Student: What chemical problem does this site on archaeal ribonuclease P protein component 2 pose?

Tutor: It mixes greasy and polar surfaces. Helices display phenylalanines and other nonpolar side chains beside acidic ones, and a neighbouring strand offers backbone hydrogen bonds. A binder has to cover the nonpolar part while accommodating the polar groups around it. All the structures and outcomes here come from computation, not from experiment.

Student: The target sequence is: MKPTKRFKQRYVSFVLSLDGAPPATGEAKSAIHEHFLSFFGESGVSSLAFKLIKYNEKDGKGIVRCERSRVDETIFCMACLNDWRGKKARMESISTSGTIRRVQ

The starting minibinder, our first incumbent, is: HIHIIFKKMKKPPKKTSSKNPRAERLMQAAEKQVEKNGGEYSVTVRKGSLNARVMLRIIRAAIEASGEKEYNGVEIEIIEENQ

What happens with V54L and I58V? In the binder's second helix, V54 rests against the target's D72 and I75, and I58 against D72 and F76.

Tutor: This mutant underperforms in silico. L54 keeps the same partners, while the shorter V58 retains F76 but loses D72. Both swaps are conservative, so shape may matter here as well as greasiness.

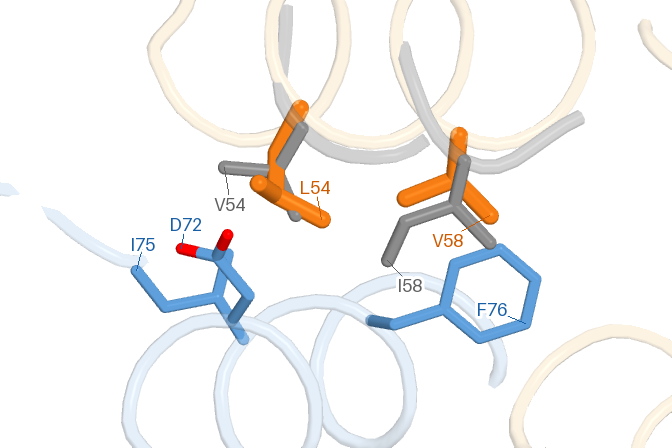
V54L and I58V near target D72, I75 and F76, with old side chains gray, new ones orange and target residues blue. The close-ups each come from a single predicted structure, whose polar contacts are dashed; the description keeps to bonds found in a majority of the models.

Student: How about V43A with L50A? Binder V43, on the second strand, touches target C80; L50, in the second helix, lies against I75, S93 and S95.

Tutor: The pair underperforms by a wide margin. A43 still reaches C80, but A50 only grazes I75 and S93. Lost nonpolar coverage at position 50 is a likely cause, though both swaps remove bulk.

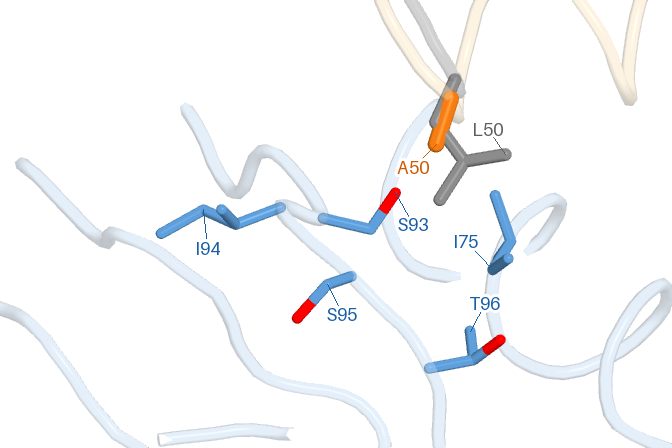
L50A beside target I75 and S93 through T96.

Student: Next come M55N and R57S, both in the second helix. M55 covers the target's F76, A79 and C80, and R57 forms a salt bridge with D72.

Tutor: The incumbent outperforms this mutant. N55 holds only F76 and S57 has no lasting contact, although binder V43 picks up A79. Putting an amide on a greasy patch and removing a charge pair could each be costly.

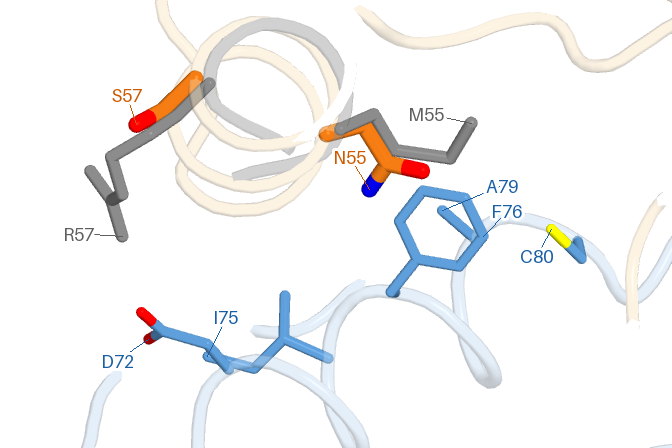
M55N and R57S with target D72, I75, F76, A79 and C80.

Student: And V54E with R57L, replacing the valine on target D72 and I75 and the arginine paired with D72?

Tutor: That underperforms heavily. E54 keeps the valine's partners but brings negative charge close to D72. L57 finds no stable partner, and binder M55 loses C80. Trading attraction to D72 for repulsion probably explains much of the drop.

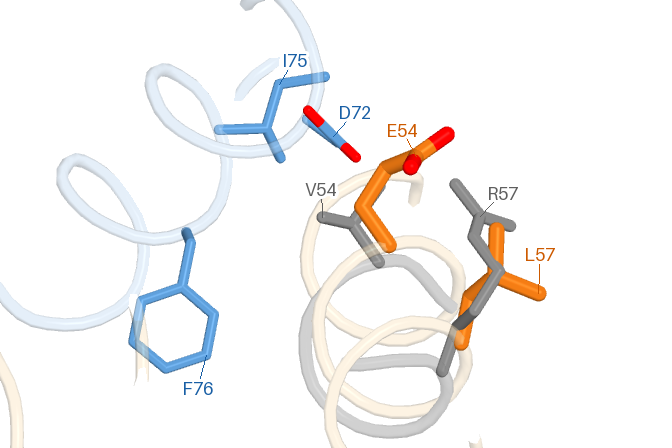
V54E and R57L near target D72, I75 and F76.

Student: What about Q33S and L50Y? Q33, in the binder's first helix, hydrogen-bonds to target S38 and touches F39; L50 spans I75, S93 and S95.

Tutor: This mutant underperforms. S33 no longer holds the target. Y50 lies along S93, S95 and T96, hydrogen-bonding to T96, but leaves I75. The new bond apparently cannot repay the losses at the two positions.

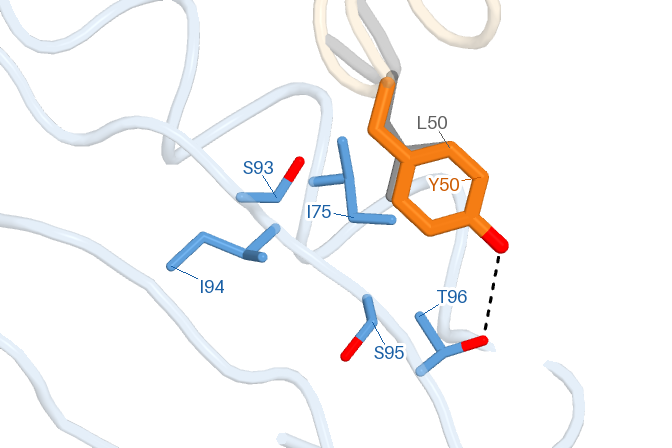
L50Y alongside target I75 and S93 through T96.

Student: Now R25H and V43H. R25, in the first helix, pairs with target E73 but sits near the like-charged R70. V43 touches C80.

Tutor: Together they underperform. H25 trades the salt bridge for contact with F40. H43 stays on C80 and hydrogen-bonds to its backbone and to N82. Elsewhere, binder R22 comes near R70 and M55 loses C80, so the polar gains may be outweighed by disturbance to their neighbours.

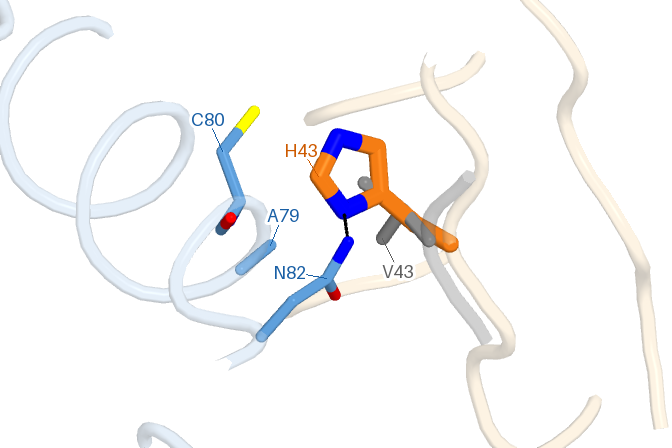
V43H with target A79, C80 and N82.

Student: Suppose R25L replaces that arginine between target E73 and R70, along with S42D, where the binder's strand makes a backbone hydrogen bond to N82?

Tutor: The mutant runs about level with the incumbent, which stays. L25 merely brushes R70, so losing an attraction and a repulsion together may cancel out. D42 keeps the bond to N82, which needs no particular side chain.

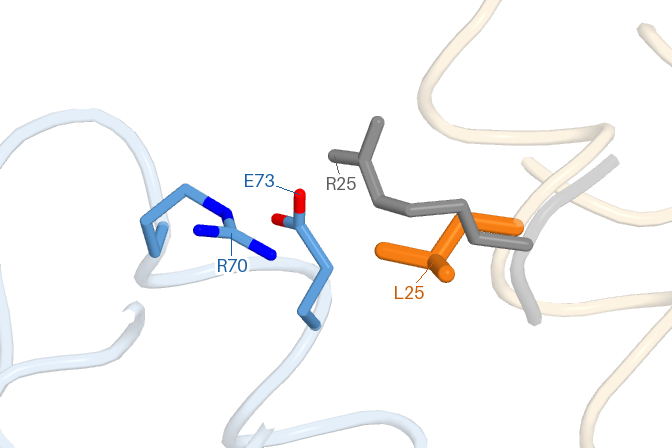
R25L near target R70 and E73.

Student: What do R46V and L50I do? R46, in a binder loop, forms a salt bridge with target E92, and L50 sits on I75, S93 and S95.

Tutor: They make little difference in silico, so neither is kept. V46 loses touch with the target, but binder S49 now hydrogen-bonds to E92, perhaps compensating. I50 retains I75 and S93, suggesting that another sizeable aliphatic side chain can serve there.

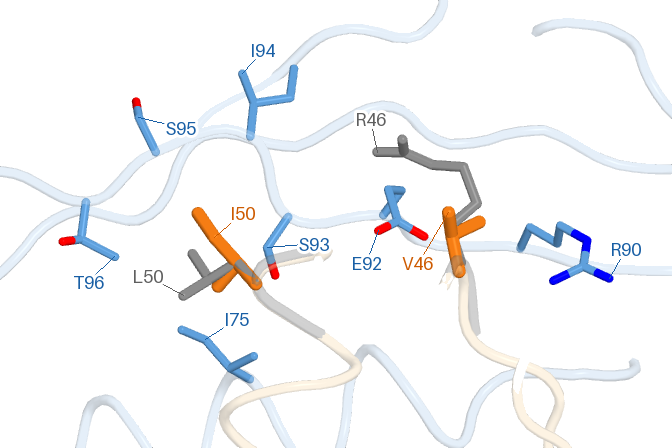
L50I and R46V with target I75, R90 and E92 through T96.

Student: Then R22K and K32Y, in the first helix? R22 packs and pairs with target E73 and hydrogen-bonds to the S69 backbone. K32 bonds to the S38 backbone.

Tutor: This mutant underperforms severely. The prediction cannot place it on the target with confidence, so there are no trustworthy new contacts to explain the result or single out either swap.

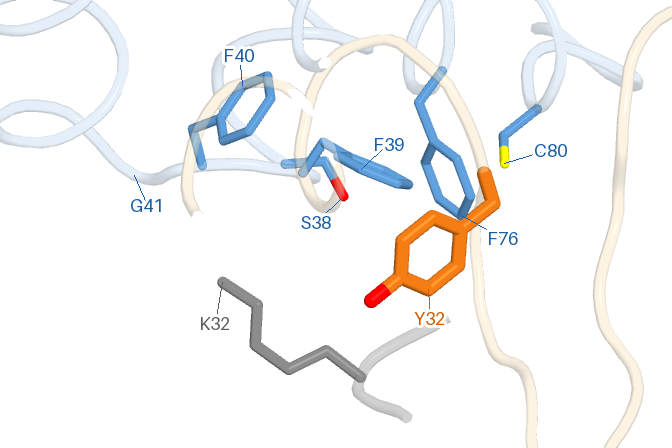
K32Y laid onto the earlier design's pose, with target S38 through G41, F76 and C80.

Student: How do A29V and N51M fare? A29, in the first helix, touches target F39. N51, in the second, contacts A79 and E92 and hydrogen-bonds to the M91 and S93 backbones and to the S93 side chain.

Tutor: They underperform. V29 stays on F39. M51 touches I75, M78, A79, E92 and S93 but makes none of those hydrogen bonds. Binder V43 gains A79, while L26 loses F40, and Y41 and S42 lose N82. The target's strand probably prefers a polar partner to extra packing.

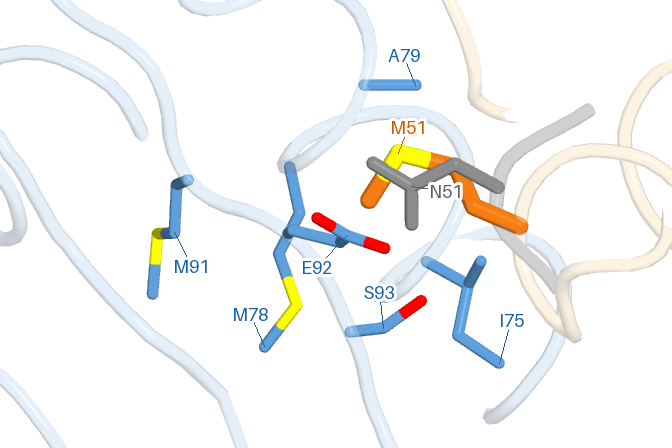
N51M among target I75, M78, A79 and M91 through S93.

Student: And R46Q with M55Y, changing the arginine paired with target E92 and the methionine over F76, A79 and C80?

Tutor: The incumbent outperforms it by a long way. Q46 has no persistent contact, while Y55 keeps the methionine's partners. Binder V43 gains A79 and N51 bonds to E92, but L26 again loses F40, and Y41 and S42 lose N82. Since the R46 bridge was expendable earlier, I suspect the rigid ring displaces its neighbours.

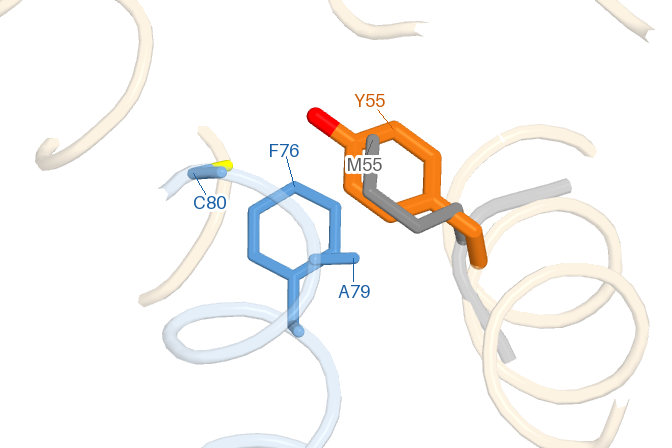
M55Y against target F76, A79 and C80.

Student: What of A29I and K32V, at the alanine on target F39 and the lysine bonded to the S38 backbone?

Tutor: It underperforms drastically, with no reliable bound arrangement and so no contacts to explain why. Both mutants lacking K32 have ended this way, but each carries a second swap.

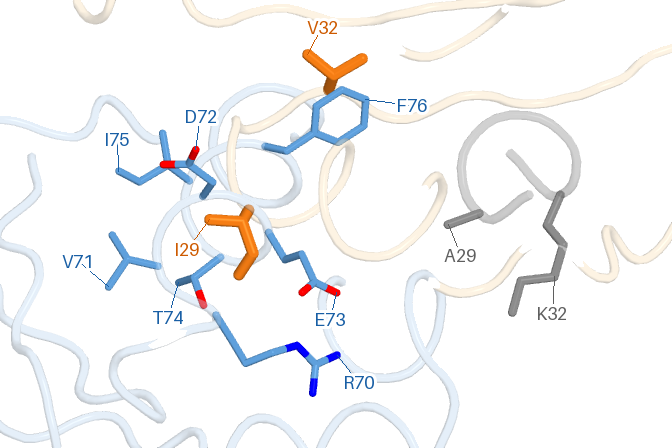
A29I and K32V laid onto the earlier design's pose, with target R70 through F76.

Student: Consider Q33N and N51R. Q33 engages target S38 and F39, and N51 hydrogen-bonds to M91 and S93.

Tutor: This pair also underperforms greatly, and its placement is uncertain. Arginine may be too long for the spot asparagine fills, but that is conjecture, and position 33 is shortened too.

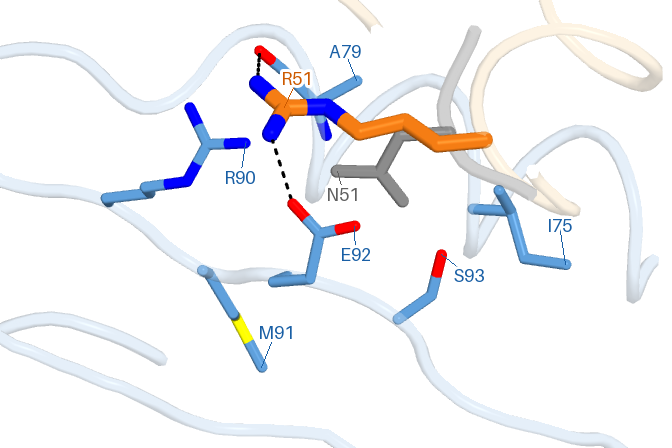
N51R with target I75, A79 and R90 through S93.

Student: What follows from V43R and I58D? The valine touches target C80, and the isoleucine D72 and F76.

Tutor: The mutant underperforms. R43 touches A79 and bonds to the A79 and L81 backbones. D58 leaves F76 and sits against the like-charged D72, a plausible penalty. Other binder contacts shift: F6 and A29 reach F76 and R25 packs against E73, while R22 and L26 stop doing so and L26 loses F40.

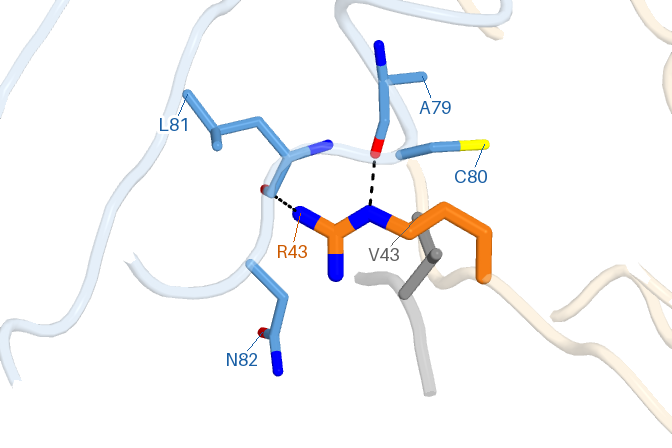
V43R near target A79 through N82.

Student: How about R22S with A29V? R22 engages target S69 and E73, and A29 touches F39.

Tutor: It neither outperforms nor underperforms appreciably, and the incumbent stays. S22 still touches E73, with a hydrogen bond replacing the salt bridge. V29 keeps F39, and binder Y41 slips off N82. Valine seems tolerated at 29, which points toward N51M as the earlier liability.

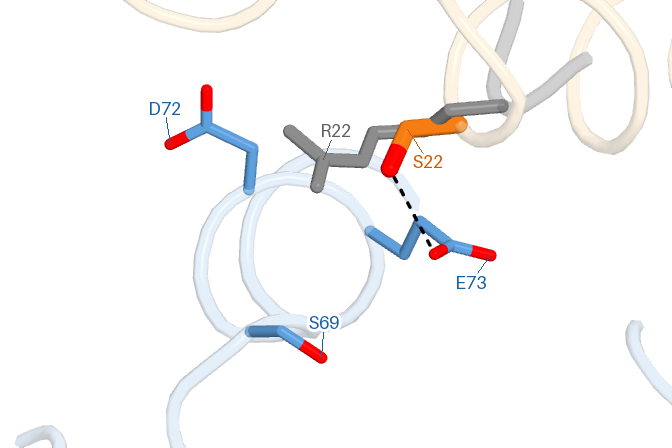
R22S with target S69, D72 and E73.

Student: Now Q33R and Y41F. Q33 meets target S38 and F39. Y41, on the binder's second strand, touches C80 and N82 and hydrogen-bonds to the C80 backbone.

Tutor: This mutant outperforms the incumbent and takes its place. R33 keeps F39 and exchanges S38 for hydrogen bonds to the C80 backbone and N82, while F41 stays on C80. Binder F6 and M27 gain F76, and V43 gains A79. The long arginine may take over the lost hydroxyl's job, though neither swap is tested alone.

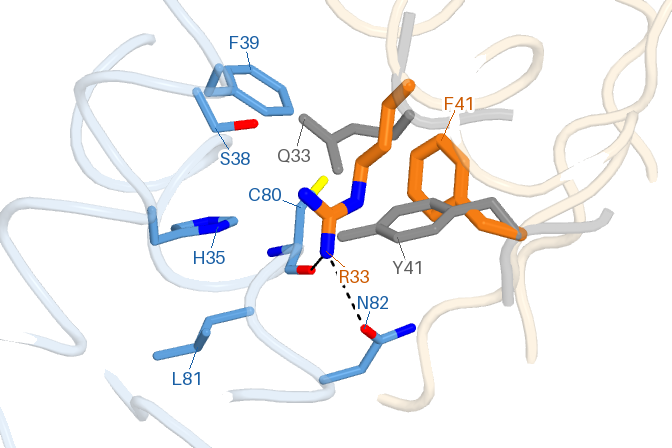
Q33R and Y41F with target H35, S38, F39 and C80 through N82.

Student: On that background, what about A30V and N51D? A30, in the first helix, has no regular target contact. N51 touches A79 and hydrogen-bonds to M91 and S93.

Tutor: The pair outperforms in silico and is carried forward. V30 reaches F76. D51 contacts A79, E92 and S93, keeping the backbone and side-chain bonds to S93 but not the bond to M91. Binder F6 and M27 lose F76, and R22 stops packing against D72. Valine plausibly helps cover the phenylalanine while aspartate preserves a short polar anchor, but their contributions cannot be separated.

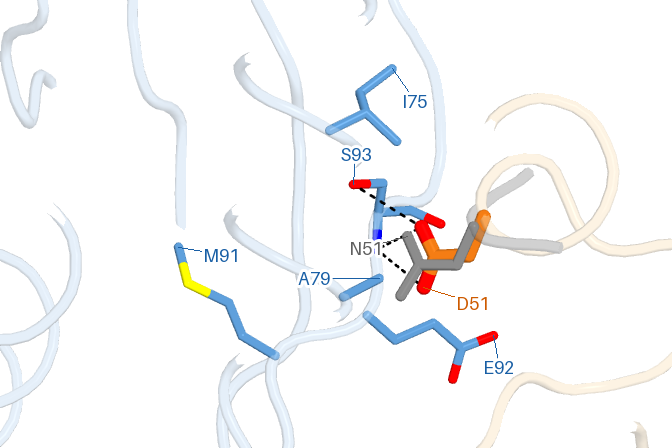
N51D beside target I75, A79 and M91 through S93.

Student: Which design is best overall?

Tutor: The one carrying A30V, Q33R, Y41F and N51D, which outperforms the start and has a confidently predicted interface: HIHIIFKKMKKPPKKTSSKNPRAERLMQAVEKRVEKNGGEFSVTVRKGSLDARVMLRIIRAAIEASGEKEYNGVEIEIIEENQ

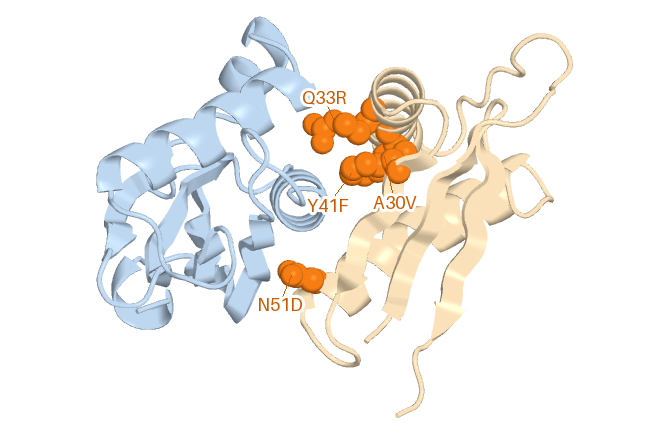
The final complex, with the target pale blue, the binder pale orange and side chains that differ from the start as orange spheres.

Student: So what does this target want from a binder?

Tutor: The predictions favor nonpolar coverage of the target's F39, F40, I75, F76, A79 and C80. Binder L26, V30, M55 and I58 surround F76; L50 and V54 cover I75; F41 and V43 meet C80; and A29 touches F39. Position 50 appears to take leucine or isoleucine, and 55 does best as flexible methionine.

At the edges, they favor a short hydrogen-bonding side chain at binder position 51 facing target S93, a backbone bond from 42 to N82, and R57 paired with D72. R33 arrives with an improvement, but its contacts do not persist in the final model. The arginines at 22, 25 and 46 look more replaceable.

Since the swaps come in pairs, the cautions are inferences: avoid acids at 54 and 58 beside target D72, long side chains at 51, alanine or tyrosine at 50, and asparagine or tyrosine at 55, and be wary of replacing K32.